Reshaping a nanobody against a FeoA-like domain

Our target is a ferrous iron transporter FeoA-like domain-containing protein from Marispirochaeta. The site spans two helices, a short strand and several glycine-rich loops, with exposed backbone, hydrophobic side chains and prominent arginines.

Here is the target: MESGINHPDHQLISLADVPPGAEVRIRSLRGGRGMRQRLLDLGVVPGEKIRVIRGGRGMPHVLMVKTSKIMLGHGIVRHILVSLSSSEDPPEEQN

And here is our starting nanobody, the first template: QVQLQESGGGLVQAGGSLRLSCAVSGSVFRINLMDWYRQAPGKQRELVASLEDDGGTDYADSVKGRFTITRDNAKNTVYLQMNSLKPEDTAVYYCHADADTSGIRFSIVSYWGQGTQVTVSS

Predicted structure:
């Protein structure tokens, strides 16, 4: 995806829709406080870059978060909003 | 193991109501969310309603205002109240949960029920 042509990085998609191999930046977490806290504990944090190892329709989502692999269920990935980041994005640290 | 069992499906006339139940059994550390999905013959399974661990809800546009998802924590059961039913609501309805089954793993696992048939006739 080419992101340099239009307004910066306002296109959010659900992690549920991210294909394997893609790198994404977590933009927001939705859902109840307990679910959000569990995701934070696993390293799924707004601003973090992650890589989708496995996923897609009918498959468990396996993510690489820093140096750890985590597996997320079919429903919870809908509550993780991400952008498909490219090399055009600012450095990973954003304040 | 965690098991989900749906009940309450059946045949109903258009304009009628049904309440589906989904009982959760087995050892679970934490249920993060519970959903209802439906699948009509030859179509993909679609999300109908979602209930989060702190009570937040979300609904497919096609059912907003007609369907309500609720939970009885004492019975470990989630319900789908379906009002003003239409023939296009005809489908197998599936209960789904994302849950932690062990506190030491880096996994949140999906569980599915076997489904219950809802048929809405004109």
């Amino acid at each position: 995806m080419e992101s340099g042509i239009n307004h910066p990085d306002h296109q959010l998609i659900s992690l549920a829709d991210v294909p394997p191999g893609a790198e994404v930046r977590i933009r927001s977490l939705r859902g109840g406080r307990g679910m959000r806290q569990r995701l934070l504990d696993l390293g799924v944090v707004p601003g973090e870059k992650i890589r989708v190892i496995r996923g897609g329709r009918g498959m468990p989502h396996v993510l690489m978060v820093k140096t750890s692999k985590i597996m997320l269920g079919h429903g919870i990935v809908r509550h993780i909003l991400v952008s498909l980041s490219s090399s055009e994005d600012p450095p990973e640290e954003q304040n | 193991q965690v098991q989900l069992q749906e009940s309450g499906g059946g045949l109903v006339q258009a304009g009628g109501s049904l309440r589906l139940s989904c009982a959760v059994s087995g050892s679970v550390f934490r249920i993060n969310l519970m959903d209802w999905y439906r699948q009509a013959p030859g179509k993909q399974r679609e999300l109908v309603a979602s209930l989060e661990d702190d009570g937040g809800t979300d609904y497919a546009d096609s059912v907003k205002g007609r369907f309500t998802i609720t939970r009885d924590n004492a019975k470990n059961t989630v319900y789908l109240q379906m009002n003003s039913l239409k023939p296009e609501d005809t489908a197998v309805y599936y209960c789904h949960a994302d849950a932690d089954t062990s506190g030491i793993r880096f996994s949140i696992v999906s569980y599915w029920g076997q489904g219950t048939q809802v048929t809405v006739s004109s």

Numbering runs sequentially along each chain, not by an antibody scheme. All structures and changes in binding are computed, and none has been checked by experiment. Mutated residues are always the nanobody's, and the partners they touch are the target's.

We begin with D58→E in CDR2 and S107→A in CDR3. D58 has no steady partner, while S107 rests against M71. The model says the pair strengthens the interface. E58 just reaches H79, and A107 brushes R38 and M71. Such light contacts don't explain the gain, but this becomes the template.

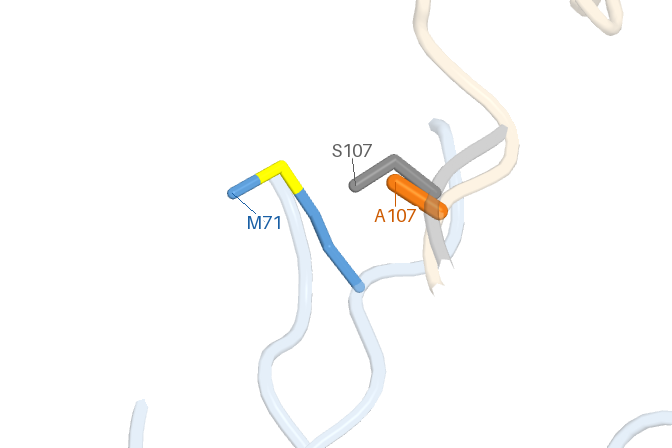
S107→A beside target M71, with the old side chain gray, the new one orange and target residues blue. In every panel, a dashed line is a polar contact in that particular model; the description keeps to bonds found in a majority of the models.

Next come F106→L and S110→N in CDR3. F106 lies against I70 and pairs backbones with M71; S110 hydrogen-bonds to the H74 backbone. This form is predicted to grip far less tightly. It has no reliable placement, so we cannot read its contacts, and the template stays.

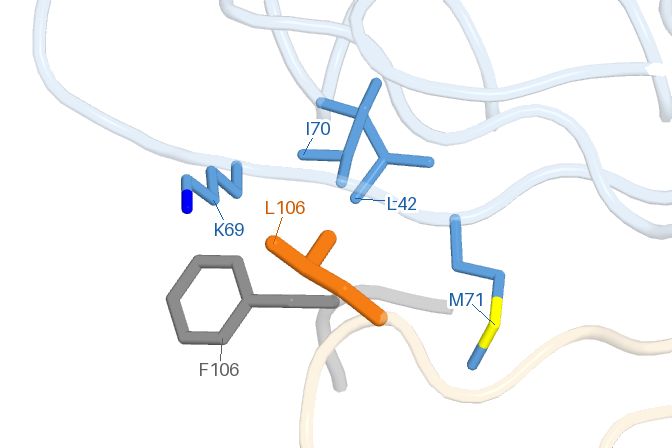
F106→L near target L42, K69, I70 and M71.

Now take D98→Y, R105→G and I108→M, all in CDR3. D98 hydrogen-bonds to the G75 and I76 backbone, and R105's backbone to R38. I108 nestles among R38, L42, L72 and I76. Given these mutations, the model expects greatly diminished binding. No dependable pose emerges, perhaps because a polar anchor and a hydrophobic one change together.

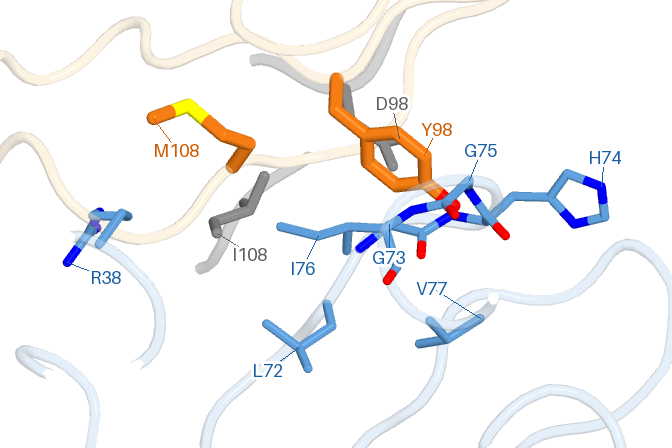
I108→M and D98→Y, laid onto the template's pose, near target R38, L72, G75 and I76.

Another variant combines R30→E in CDR1, D53→S in CDR2 and D98→Y. R30 grazes G34 and R38, D53 bonds to the G34 and M35 backbone, and D98 holds G75 and I76. Per the model, binding moves sharply downward. The pose is uncertain. Both aspartates accept hydrogen bonds near the start of a helix, where negative charge is usually welcome, so losing them may be costly.

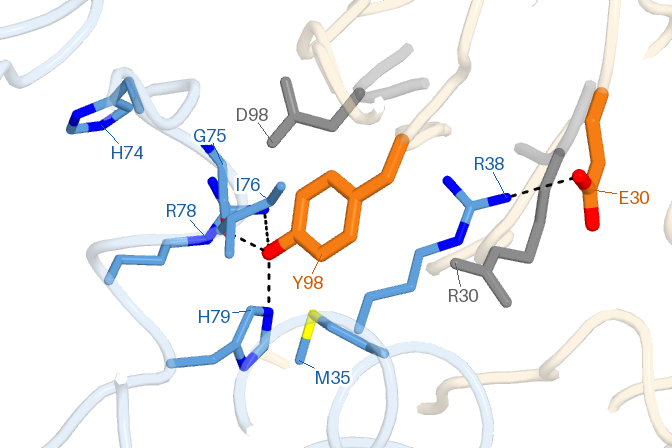
D98→Y and R30→E near target M35, R38, G75 and I76.

Consider D53→N with I108→G. D53 meets the G34 and M35 backbone, and I108 fills the patch around L42 and L72. This nanobody is predicted to underperform the template by a wide margin. It finds no convincing pose; glycine plausibly leaves a cavity and loosens the loop.

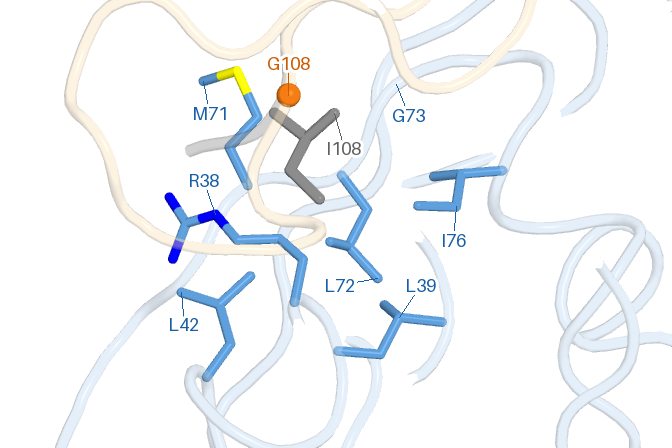
I108→G, laid onto the template's pose, near target R38, L42, L72 and I76.

We turn to R30→E, S50→W and E58→L. R30 skims G34 and R38; in CDR2, S50 hydrogen-bonds to R78 and E58 brushes H79. The computed verdict is strongly affinity-reducing. The model cannot settle on a complex, and tryptophan may be too bulky beside R78.

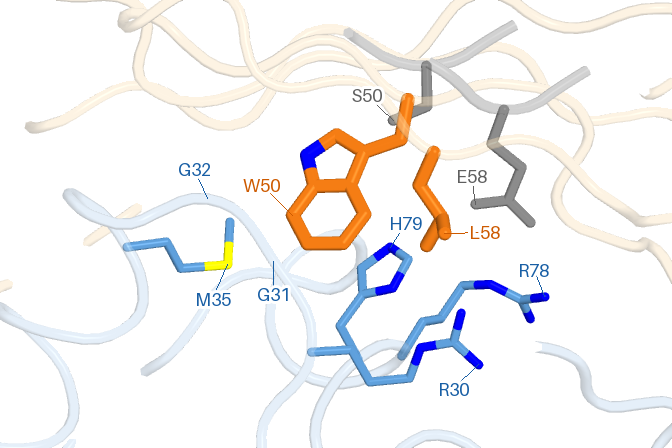
S50→W and E58→L near target M35, R78 and H79.

Then there are D35→Y, S50→T and E58→G. D35, in CDR1, forms a salt bridge with R78, which S50 also holds, while E58 is just within reach of H79. The model says these greatly weaken the interface. No trustworthy pose results, and I suspect the missing charge partner for R78.

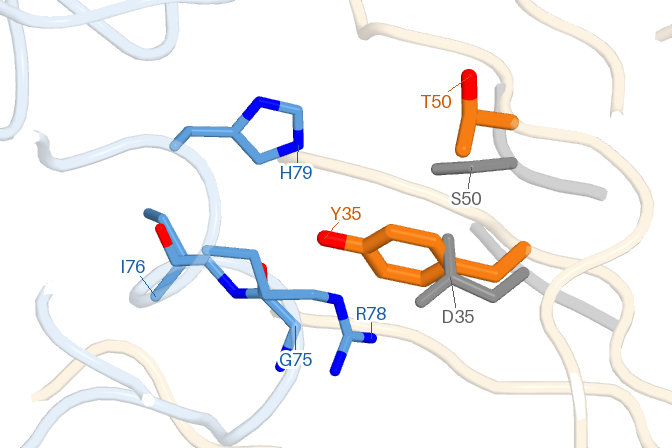
D35→Y and S50→T near target G75, I76, R78 and H79.

L33→N changes a CDR1 leucine that sits against G75 and I76. The asparagine form is predicted to grip much less tightly. N33 only grazes M35 and I76. The nanobody's Y37 loses its bond to R78 and its H96 leaves H74, although E58 gains a salt bridge to R78. A polar amide apparently cannot replace leucine's hydrophobic fit.

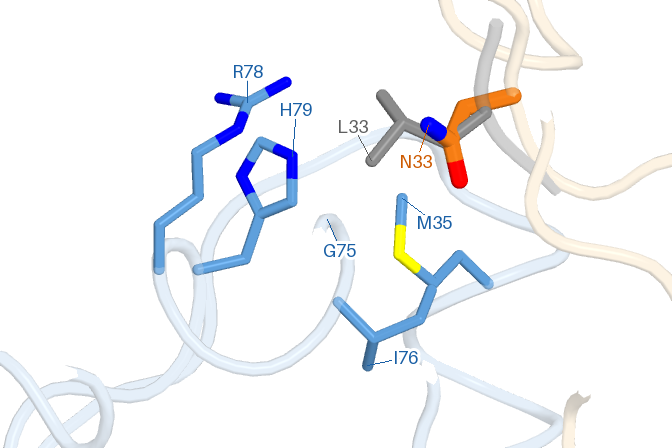
L33→N near target M35, G75, I76 and H79.

D35→W and S110→T alter the salt bridge to R78 and the hydrogen bond to the H74 backbone. Here the model expects severely diminished binding. The placement is unresolved. Once more an aromatic replaces D35, which points to the salt bridge without isolating it.

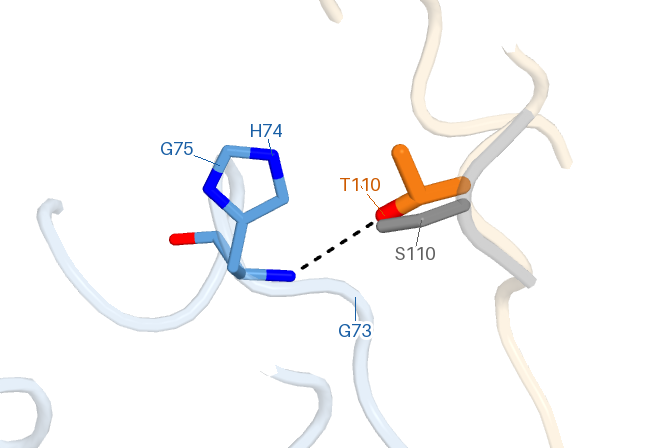
S110→T near target G73, H74 and G75.

D53→L and S110→A both replace backbone-binding residues, one at G34 and M35, the other at H74. Predicted binding moves downward. L53 merely skims G34, and A110 leans on G73. Neither side chain can hydrogen-bond, which probably accounts for the decline.

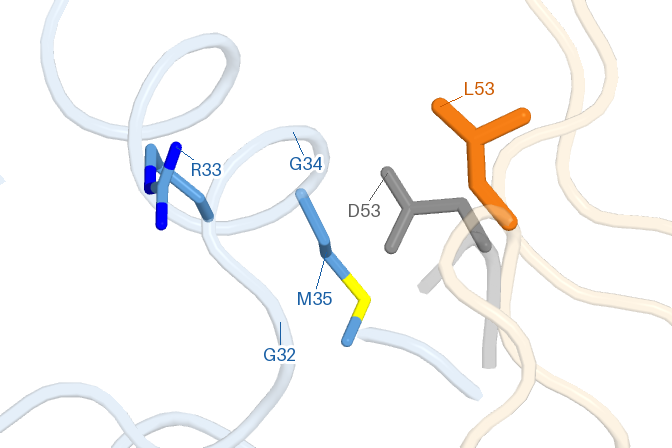
D53→L near target G32, R33, G34 and M35.

With N32→F we change a CDR1 residue that touches M35. This nanobody outperforms the template in the prediction. F32 spreads across G34, M35, R38 and I76, and the neighboring L33 now reaches H79. The ring seems to cover a largely nonpolar surface that asparagine left open. This is our new template.

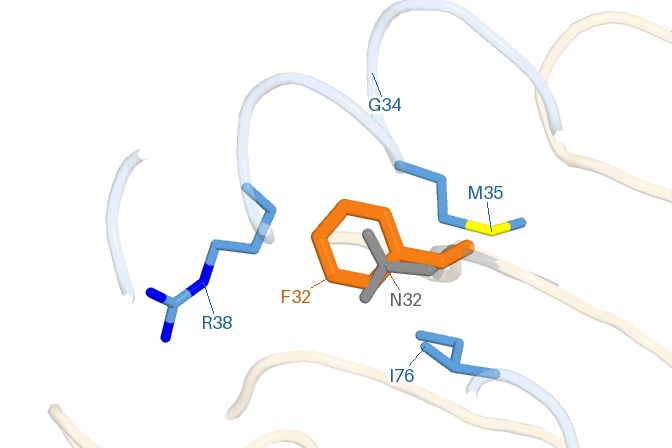
N32→F near target G34, M35, R38 and I76.

Next are F32→Y, A107→G and S110→R. F32 covers that surface, A107 touches M71, and S110 bonds to H74. The model classes them as strongly affinity-reducing. Y32 loses I76, and G107 gives up M71, its backbone bonding to R38 in place of R105's. R110 trades H74 for the G58 backbone and nearby loop residues. Lost hydrophobic contact could contribute.

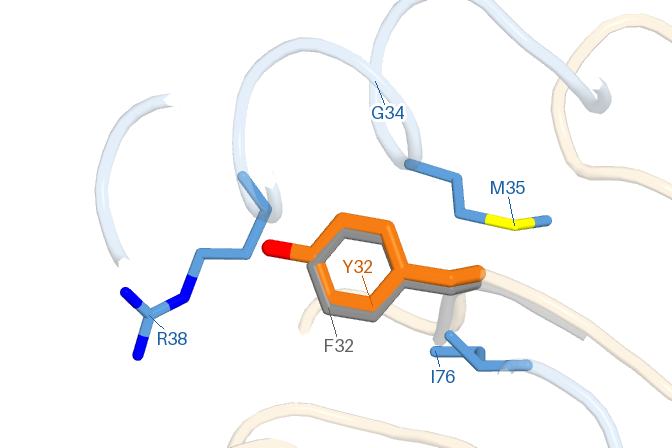
F32→Y near target G34, M35, R38 and I76.

Now F32→N joins E52→K and D53→E. F32 spans G34 to I76; in CDR2, E52 touches G31 and H79 and bonds to the G32 backbone, while D53 lightly contacts G32, G34 and M35. The model says the interface weakens. N32 retains only M35 and I76, and K52 loses the backbone bond, though E53 bonds to G34 and M35. Giving up the ring probably costs something, as may adding positive charge near an arginine-rich site.

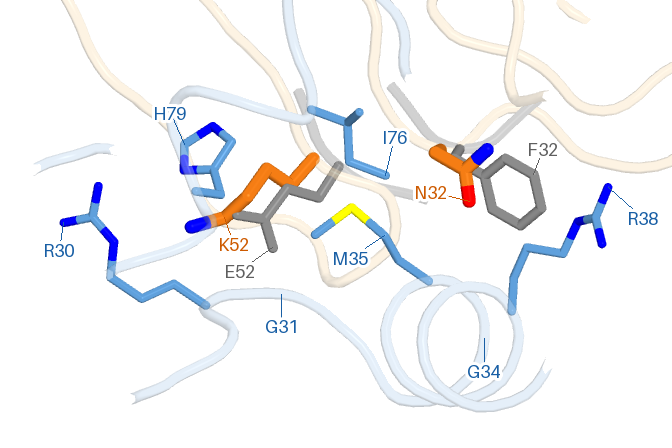
E52→K and F32→N near target G31, M35, R38, I76 and H79.

We revisit F106→L and S110→N, now with F32 present. F106 still holds I70 and M71, and S110 holds H74. This form is predicted to grip less tightly. L106 preserves the old contacts, N110 bridges the G58 and H74 backbones, and framework W112 also reaches G58. But the nanobody's D54, D100 and A107 lose close contact with G32, R38 and M71 respectively, perhaps outweighing those gains.

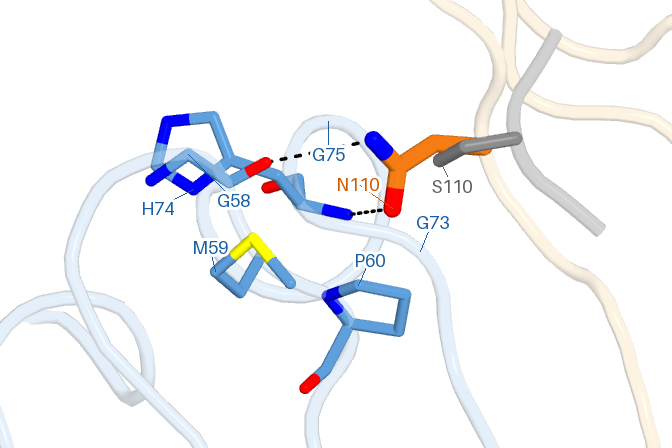
S110→N near target G58, P60, G73 and H74.

Take R30→S, F32→I and V109→W. R30 brushes G34, F32 covers its helical patch, and V109 in CDR3 grazes M71. The model expects much poorer binding. W109 lies against M71, but I32 misses G34, and the nanobody's L33, R105 and W112 lose H79, R38 and H74 respectively. The altered shapes may unsettle the wider fit.

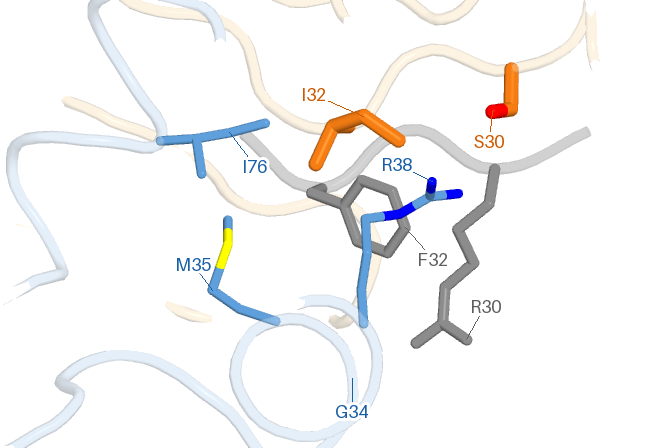
F32→I and R30→S near target G34, M35, R38 and I76.

F32→L comes with S50→I and H96→Y. F32 reaches G34, M35, R38 and I76, S50 bonds to R78, and H96 in CDR3 touches H74. Per the model, binding falls. Y96 bonds to the H74 and G75 backbone, but L32 loses G34 and I76, and I50 touches R78 and H79 without hydrogen-bonding. The nanobody's R30 also nears the target's R38, a possible repulsion.

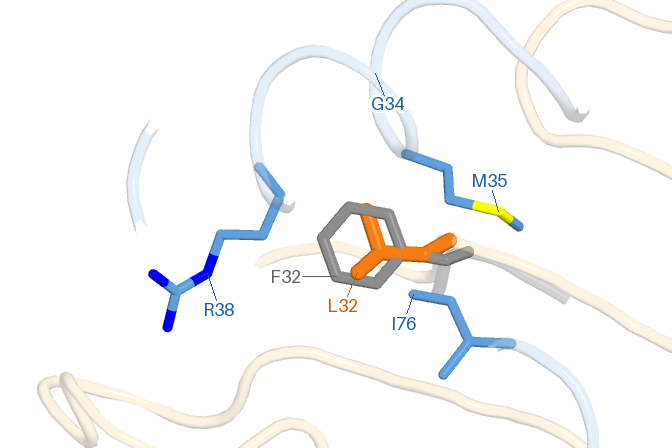
F32→L near target G34, M35, R38 and I76.

Now combine F106→L, V109→L and S110→N. F106 holds I70 and M71, V109 grazes M71, and S110 bonds to H74. This variant is predicted to outperform the template, and it takes over. L109 rests against M71, L106 keeps its contacts, and N110 and W112 again engage G58. Only V109→L separates it from the weaker pair on the same template, so leucine tips the balance in this setting, possibly by seating the loop better.

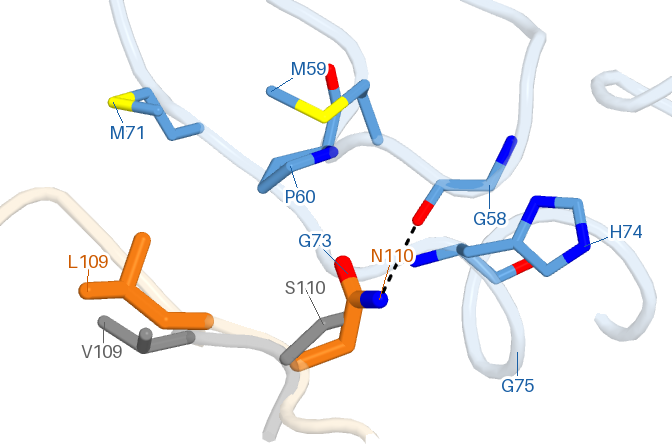
S110→N and V109→L near target G58, P60, M71 and H74.

D100→V changes a CDR3 aspartate that forms a salt bridge with R38. The computed classification is strongly affinity-reducing. V100 has no steady partner, and the nanobody's A107 slips off M71. Valine cannot answer the arginine's charge, which likely explains the loss.

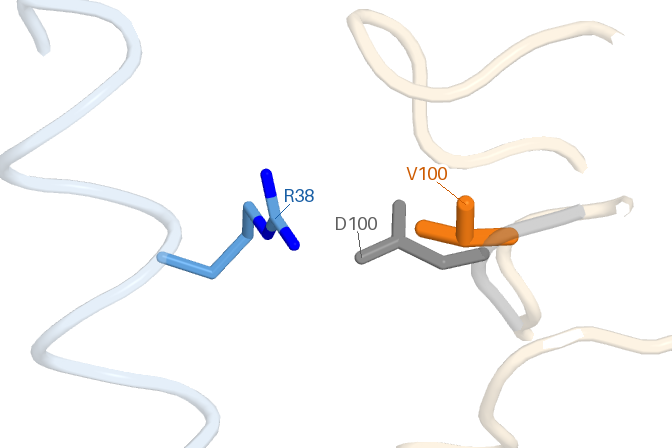
D100→V near target R38.

The best design therefore carries N32→F, D58→E, F106→L, S107→A, V109→L and S110→N. It is predicted to bind far better than the start, with a confidently modelled interface.

Its sequence is: QVQLQESGGGLVQAGGSLRLSCAVSGSVFRIFLMDWYRQAPGKQRELVASLEDDGGTEYADSVKGRFTITRDNAKNTVYLQMNSLKPEDTAVYYCHADADTSGIRLAILNYWGQGTQVTVSS

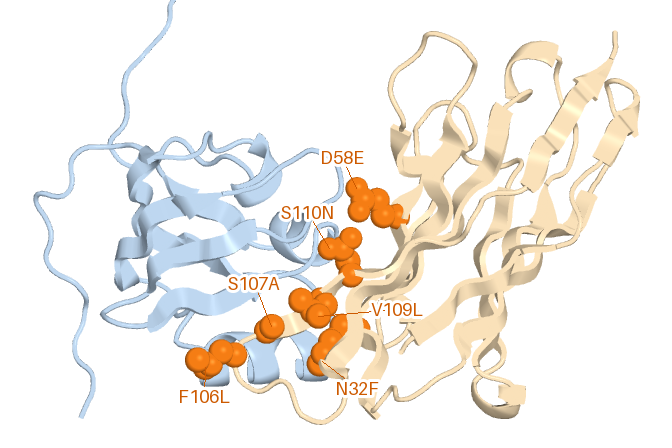
The final complex, with the target pale blue, the nanobody pale orange and side chains that differ from the start as orange spheres.

So what does this target want? The predictions favor acidic partners for its arginines: nanobody D100 for R38 and, on less direct evidence, D35 for R78, supported by S50 and Y37. They favor hydrophobic cover around target M35 and I76, from F32, L33 and I108. Exposed target backbone suits the hydrogen-bonding side chains of D53, D98 and N110. Along the target's strand, L106 and I108 pair backbones with M71, and L109 adds side-chain contact that makes the L106 and N110 combination worthwhile.

The clearest things to avoid are asparagine at nanobody position 33 and losing the charge at 100. Aromatics at 35, 50 or 98, glycine at 108, and replacements for F32 also fare poorly in the predictions, though only in combinations, so their individual costs remain uncertain.